# Designing a minibinder against a DUF2027 protein

How does a helical protein settle onto a surface where aromatic rings lie among acidic side chains? Rings favor shelter from water, while carboxylates are costly to bury without polar partners. The strands and loops of this site, on a DUF2027 domain-containing protein from Chitinophagaceae, present both.

Target sequence: MIKFSELKQGDYVIAEYEGSRREGEVVRLNGDEKQVCVETEVQEFWYEPDDLYPIPMSDEAMKNLNFSKEIMPDGVVKYKKGSFRMVIPKEGDFSVVEMWYREDRRDHPDVHYVHQLQNHYLQMTKVHLTKEVMA

Starting binder, 94 residues: SRRRELFRALRRARRGSGPSPYVAQFANSALIALDDPARGERLFERSVEELSAELARQGIDLERFRAFAREVFELLLRGDIDAAYALNERFVSQ

Here is the predicted structure of the unmutated complex.
Amino acid sequence: MIKFSELKQGDYVIAEYEGSRREGEVVRLNGDEKQVCVETEVQEFWYEPDDLYPIPMSDEAMKNLNFSKEIMPDGVVKYKKGSFRMVIPKEGDFSVVEMWYREDRRDHPDVHYVHQLQNHYLQMTKVHLTKEVMA
Amino acid sequence: SRRRELFRALRRARRGSGPSPYVAQFANSALIALDDPARGERLFERSVEELSAELARQGIDLERFRAFAREVFELLLRGDIDAAYALNERFVSQ
Repeated sequence: MIKFSELKQGDYVIAEYEGSRREGEVVRLNGDEKQVCVETEVQEFWYEPDDLYPIPMSDEAMKNLNFSKEIMPDGVVKYKKGSFRMVIPKEGDFSVVEMWYREDRRDHPDVHYVHQLQNHYLQMTKVHLTKEVMA
Repeated sequence: SRRRELFRALRRARRGSGPSPYVAQFANSALIALDDPARGERLFERSVEELSAELARQGIDLERFRAFAREVFELLLRGDIDAAYALNERFVSQ
């Protein structure tokens, strides 16, 4: 489950409704009622935070976010998008993450989930990280 | 406030006190319409179209359903929640 305070507009989450779970995007938040509006492929709907789940970091998640991937000779994996880079110690190991945007660096950011990556990316680049392919 | 009452209506419909999914969908569309009327209207109409396909298979009078759905949505937008529930109960009982 996700705390309401962790979410920002544009974050990707898993939304559960009537036993079905679907990935979606946070399109609006209501702080007074602690409600989250999530757009999935099938609907835009208001959810309780208890019905929202984080998307785990993974190689597939990085691919879906349009990162390019480079595996270094020593086994280190680098994910790159423009001037932003994310480095993990070996394939599949998202427990230790280093992030760069140009010369700005973050060591050991608390990133276990896609929405956490999106929030760090936004803070560092001032651009929302999305699944959309930029022309 | 109207927004708070709509969220209560949405939560009430989800808990199955009135087991019809119609109120949840229409309350949700009304909530979106409070922020963006055109978007709320489009989502309402999409919901009606999707529900109509299923209800046609069940033999439900689609003209009657569409009229019911429109009236519930308009009542919810005005904040007349009790009237919306009364109408929903009447439709479901028939």

All structures and binding effects here are computed and judged by a model's score, not measured. Each mutant is compared with the parent sequence, the best design up to that point. Substitutions are always in the binder.

## R14->G/L31->I

In helix 1, R14 rests on target F45 and hydrogen-bonds to the backbone of target W46, while L31 in helix 2 leans on W46. What follows from glycine and isoleucine here?

Predicted affinity falls. I31 still meets W46, but G14 has no lasting contact, and binder D35 stops packing on target R28. Losing the long side chain is a plausible cause, though the substitutions cannot be separated.

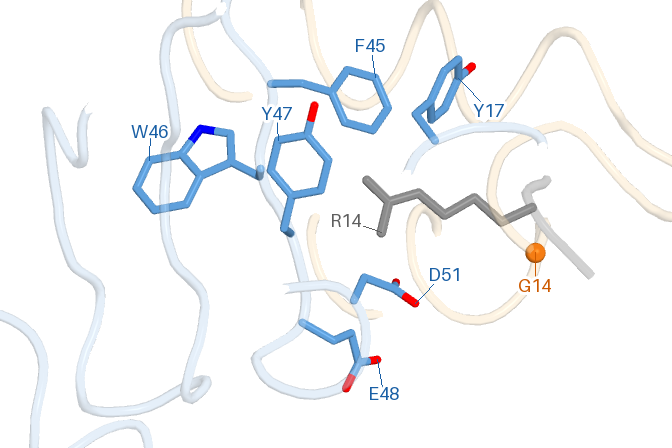
R14->G near target F45 and W46, with the old side chain gray, the new one orange and target residues blue. Each close-up shows one of several predicted models, with close polar atoms joined by dashes; the text counts only contacts that most of the models share.

## R14->A/A38->E

What if alanine, which suits helices, replaces the R14 that reaches target F45 and W46, while glutamate replaces A38, a helix 3 residue without steady contact?

The mutant is inferior by the score. The binder shifts, A14 only grazes target Y17 and F45, and E38 finds no partner. Binder L10 also leaves F45. A methyl group may be too short to hold this region in place.

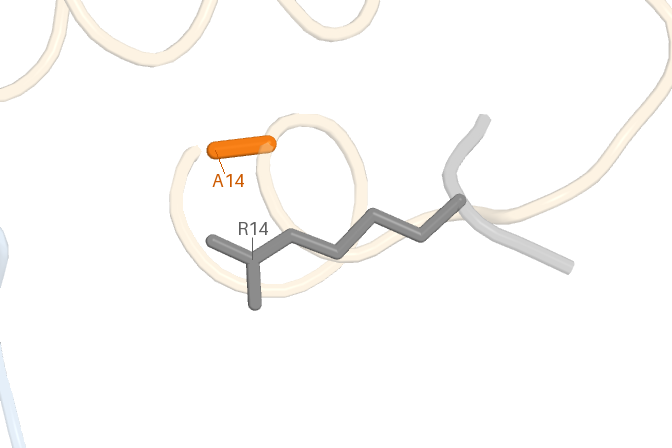
R14->A, with the old binder laid onto the new pose and no target residue close enough to draw.

## R3->E

R3, early in helix 1, only brushes target N30. How does reversing its charge play out?

Predicted binding is improved, and E3 joins the parent sequence. It hydrogen-bonds to N30, although binder L43 loses contact with target E44. The gain may come from that bond, or from glutamate's general fit at a helix's N-terminal end.

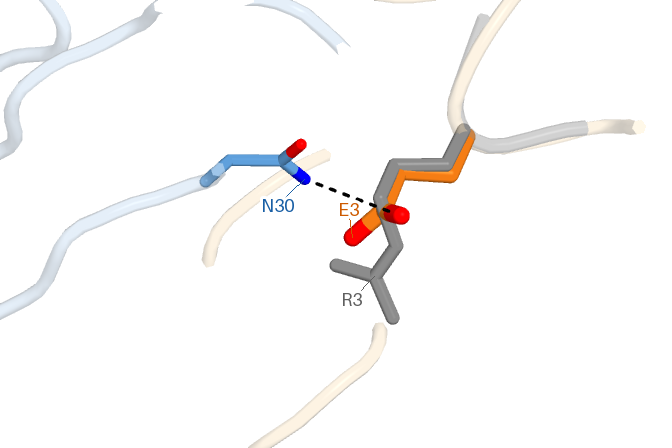
R3->E beside target N30.

## N28->W

N28 in helix 2 hydrogen-bonds to the backbone of target E44 and W46 and lies against F45. Does tryptophan suit this aromatic neighborhood?

Computed binding goes down sharply, and the model cannot place the binder with confidence. Asparagine's small amide both donates and accepts hydrogen bonds, matching an exposed strand edge. A bulky indole probably cannot reproduce that pairing.

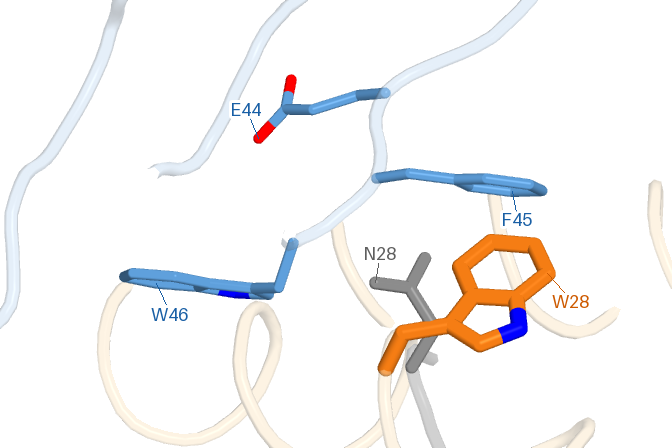
N28->W with target E44, F45 and W46.

## R11->Y/N28->D

R11 in helix 1 forms a salt bridge with target E33 and lies along E48. What happens when it becomes tyrosine and N28, the strand's hydrogen-bonding partner, becomes the similarly shaped aspartate?

This is expected to be a much weaker binder, with no reliable pose. Aspartate lacks the amide's donor, and both substitutions make the binder more negative opposite an acidic surface. Either could be responsible.

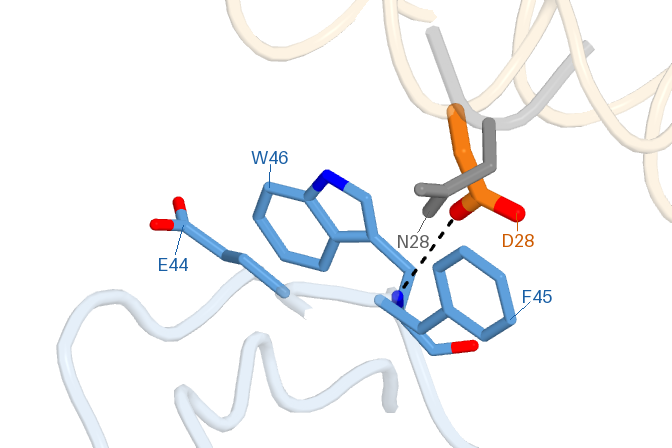
N28->D with target E44, F45 and W46.

## R14->Q/I32->R

In the current parent sequence, R14 covers target Y17 and F45, bonds to the E16 and W46 backbone, and pairs with D51. I32 in helix 2 rests on target E44. How do glutamine at 14 and arginine at 32 fare?

Predicted affinity falls steeply. Q14 keeps the W46 bond but leaves the rings. R32 forms a salt bridge with E44, yet sits near the positive target R28, and binder N28 loses its bond to the E44 backbone. The new ion pair seems too little to offset these disruptions.

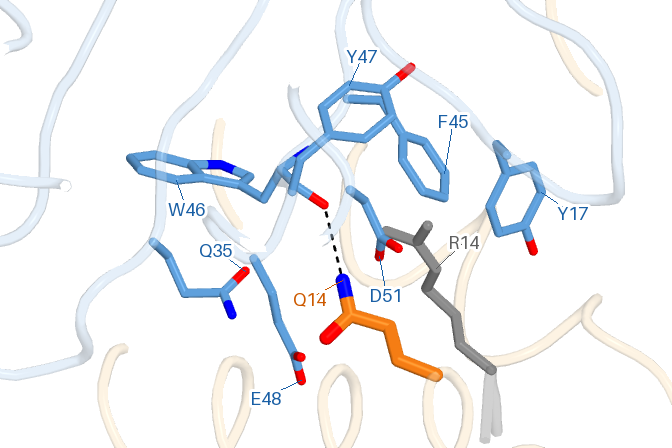
R14->Q among target Y17, F45, W46, E48 and D51.

## R11->W

Can tryptophan alone stand in for R11, which pairs with target E33 and touches E48?

Predicted binding is reduced. W11 packs against E48 and hydrogen-bonds to it, but the E33 salt bridge is gone. Between these acids, a positive charge appears to be worth more than a large ring.

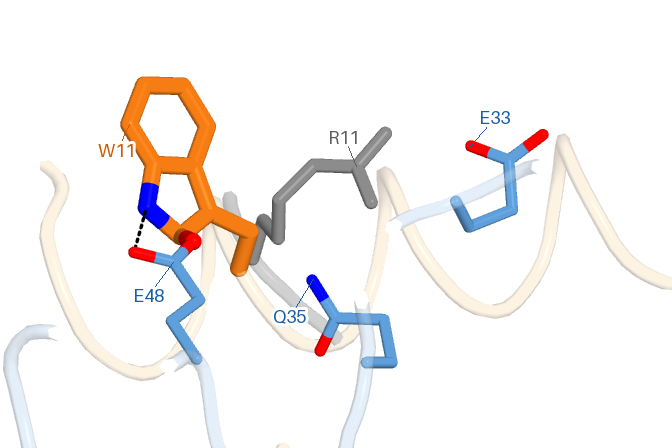
R11->W with target E33, Q35 and E48.

## L10->A

L10 in helix 1 packs against target F45. How much changes when it is trimmed to alanine?

The mutant is far inferior by the score. A10 no longer holds any contact with the target. This single substitution suggests that nonpolar cover for F45 is a major part of the interface.

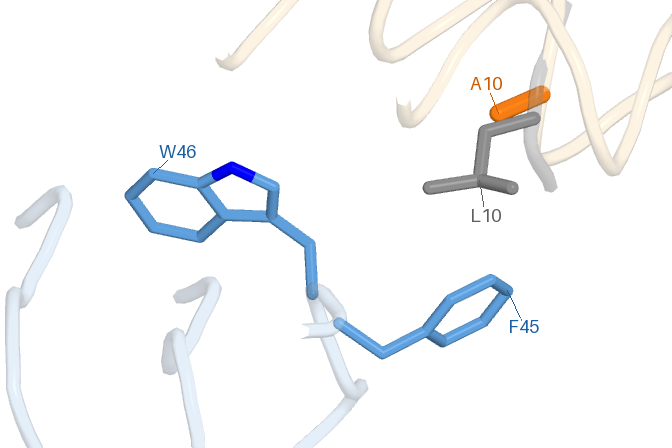
L10->A near target F45 and W46.

## L31->Q

L31 lies on target W46. What does glutamine, similar in size but polar, do here?

Computed binding goes down. Q31 still touches W46, while binder R15 loses a salt bridge to target E48. Touching is apparently not enough, and an amide is probably a poorer partner for the indole than leucine's hydrocarbon.

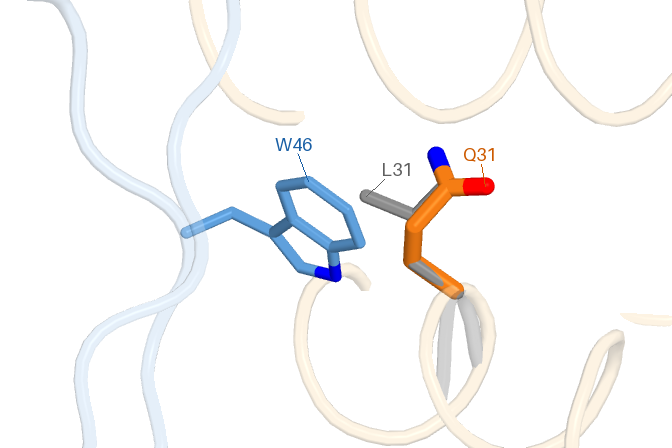
L31->Q against target W46.

## F7->R/P19->G

F7 in helix 1 nestles among target N30, E33, Q35 and W46, whereas P19 in helix 2 has no persistent contact. What comes of arginine at 7 and glycine at 19?

Predicted affinity drops a long way, and no convincing complex emerges. Arginine could in principle pair with E33, but probably fills this spot less well than a phenyl ring. Glycine may also loosen the helix.

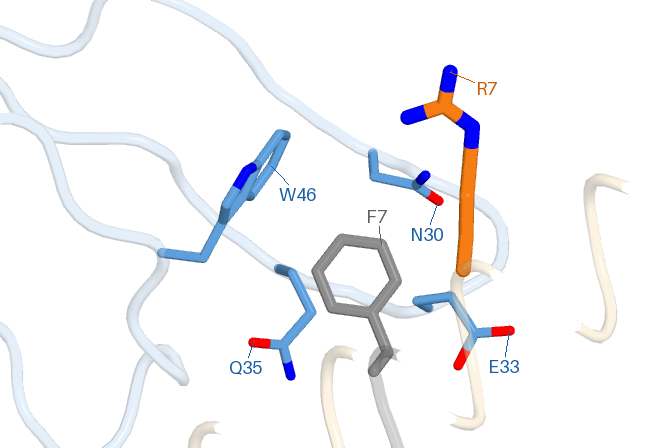
F7->R laid onto the earlier pose, with target N30, E33, Q35 and W46.

## Q25->I/I32->V

In helix 2, Q25 hydrogen-bonds to target Y17 and I32 sits on target E44. How does the interface respond to isoleucine and valine, respectively?

The mutant is expected to be a far weaker binder. V32 stays on E44, but I25 loses hold of the target, and binder L10 slips off F45. The missing Y17 bond is a reasonable suspect, although the shorter valine may contribute.

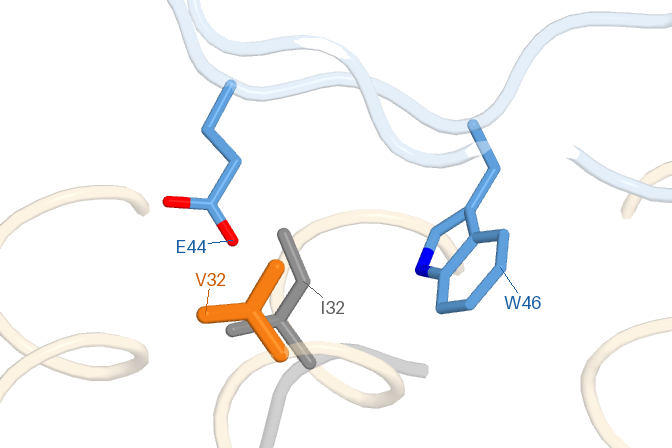
I32->V with target E44 and W46.

## F7->N/R39->Y

F7 fills the spot beside target Q35 and W46, and binder R39 in helix 3 forms salt bridges with target E39 and E44. Can asparagine and tyrosine take over these roles?

Predicted binding is greatly reduced, leaving the binder's placement uncertain. The pair removes both a well-seated ring and a complementary charge. The result fits a need for F7 without isolating it.

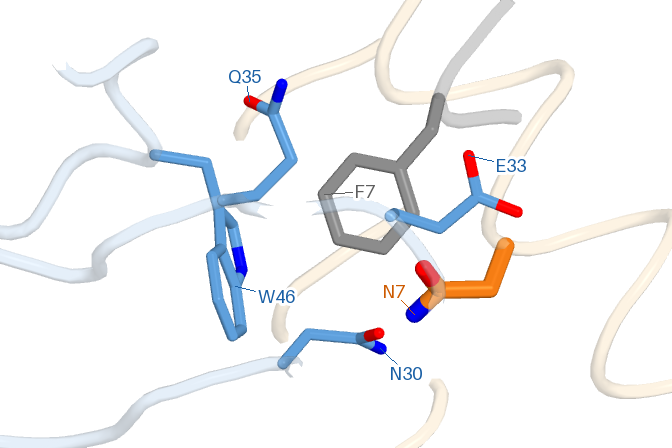
F7->N laid onto the earlier pose, with target N30, E33, Q35 and W46.

## R14->M/P21->K

R14 combines packing on target Y17 and F45 with backbone bonds and a salt bridge to D51. P21 in helix 2 just skims target E18. What do methionine at 14 and lysine at 21 bring?

Predicted affinity rises, and both enter the parent sequence. M14 gives up the polar bonds but stays on the rings, while K21 forms a salt bridge with E18. Mutants with glycine, alanine or glutamine at 14 lack that packing, so it may matter more than charge. Still, all of these carry a second substitution, and K21 could account for the gain.

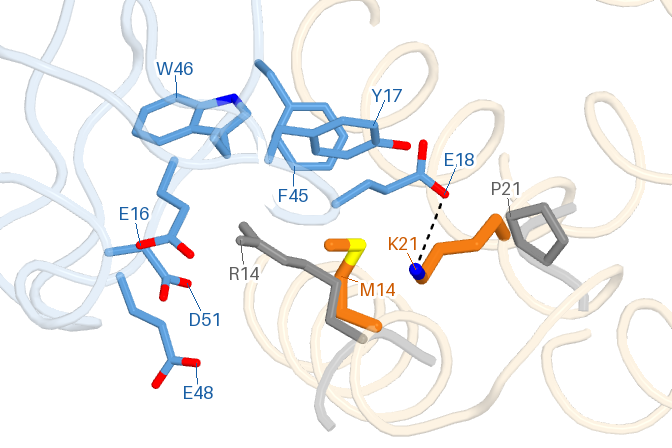
R14->M/P21->K with target Y17, E18, F45 and W46.

## D35->A

D35 in helix 2 lies against target R28 and forms a salt bridge with it. What is the effect of alanine?

Predicted binding is essentially unchanged, and the parent sequence keeps D35. A35 hardly reaches R28. The ion pair may only just repay the cost of stripping water from its charges, or alanine's helix preference may compensate.

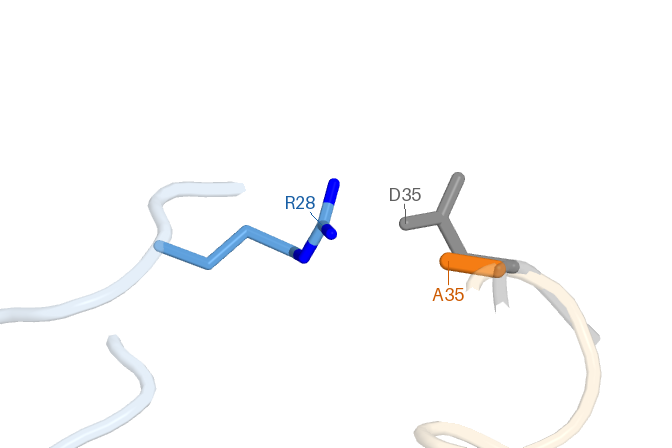
D35->A beside target R28.

## F7->R/N28->F

F7 meets target W46 and its polar neighbors, and N28 bonds to the target's E44 and W46 backbone. What if position 7 takes arginine and position 28 takes phenylalanine?

Computed binding goes far down, with no trustworthy pose. Phenylalanine has no side-chain group to bond with the strand, and position 7 again loses its ring. Both changes echo earlier losses, so neither can be singled out.

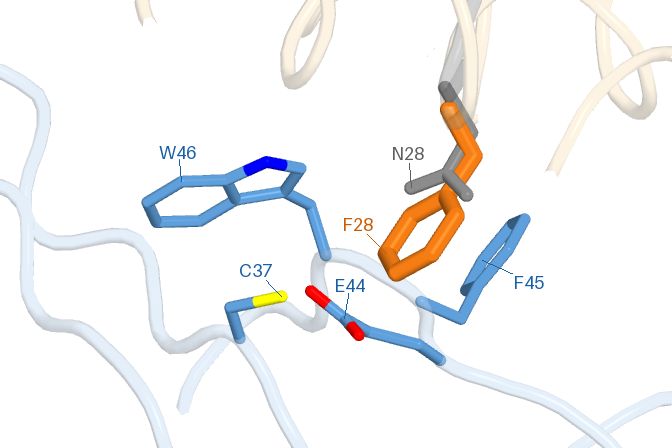
N28->F laid onto the earlier pose, with target C37, E44, F45 and W46.

## L43->V/E50->L

In helix 3, L43 touches target E44 in the current parent sequence, and E50 scarcely meets target V42. How do valine at 43 and leucine at 50 compare?

The mutant is superior by the score and becomes the parent sequence. V43 largely withdraws from E44, while L50 packs on target V42 and Q43. Trading an acid for hydrocarbon beside V42 is the likelier explanation, though neither substitution is tested alone.

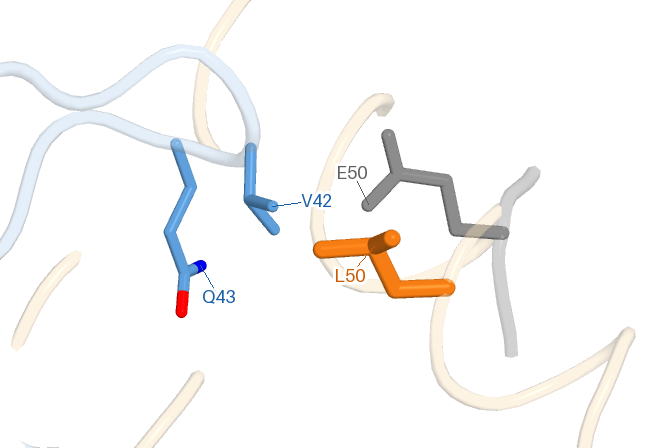
E50->L with target V42 and Q43.

## The resulting design

The best design carries R3->E/R14->M/P21->K/L43->V/E50->L. Its modelled interface is confident, and its predicted binding is far better than at the start.

Final sequence: SRERELFRALRRAMRGSGPSKYVAQFANSALIALDDPARGERVFERSVELLSAELARQGIDLERFRAFAREVFELLLRGDIDAAYALNERFVSQ

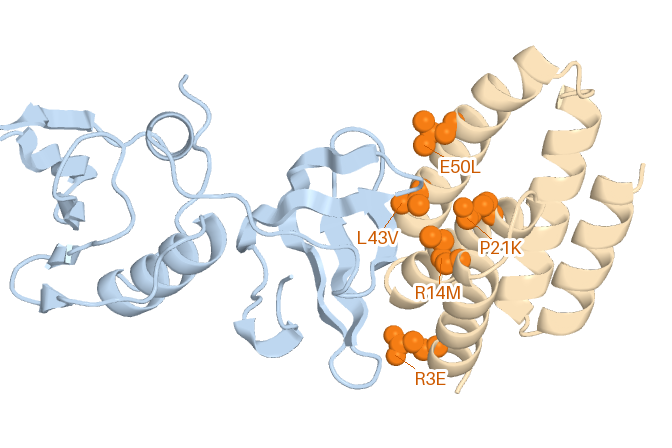
The final complex, with the target pale blue, the binder pale orange and side chains that differ from the start as orange spheres.

## What this target wants

The predictions favor nonpolar cover for the target's rings: binder L10 on F45, L31 on W46 and, with less direct evidence, F7 beside W46 and M14 across Y17 and F45. At binder position 28 they favor asparagine, whose amide pairs with the backbone of target E44 and W46. Every mutant replacing N28 or F7 loses a dependable pose.

Around this center, they favor binder R11 facing target E33. Support for binder K21 at target E18, Q25 at Y17, I32 and R39 at E44, and L50 at V42 comes only from paired substitutions. Binder E3 helps the score, though its bond to target N30 is absent from the final model, and binder D35 appears dispensable.

The predictions argue against shortening or adding polarity to the side chains that cover the rings, putting bulk or an acid at position 28, and removing the charge at position 11. Positive charge calls for careful placement: at position 32, it reaches target E44 but also approaches target R28.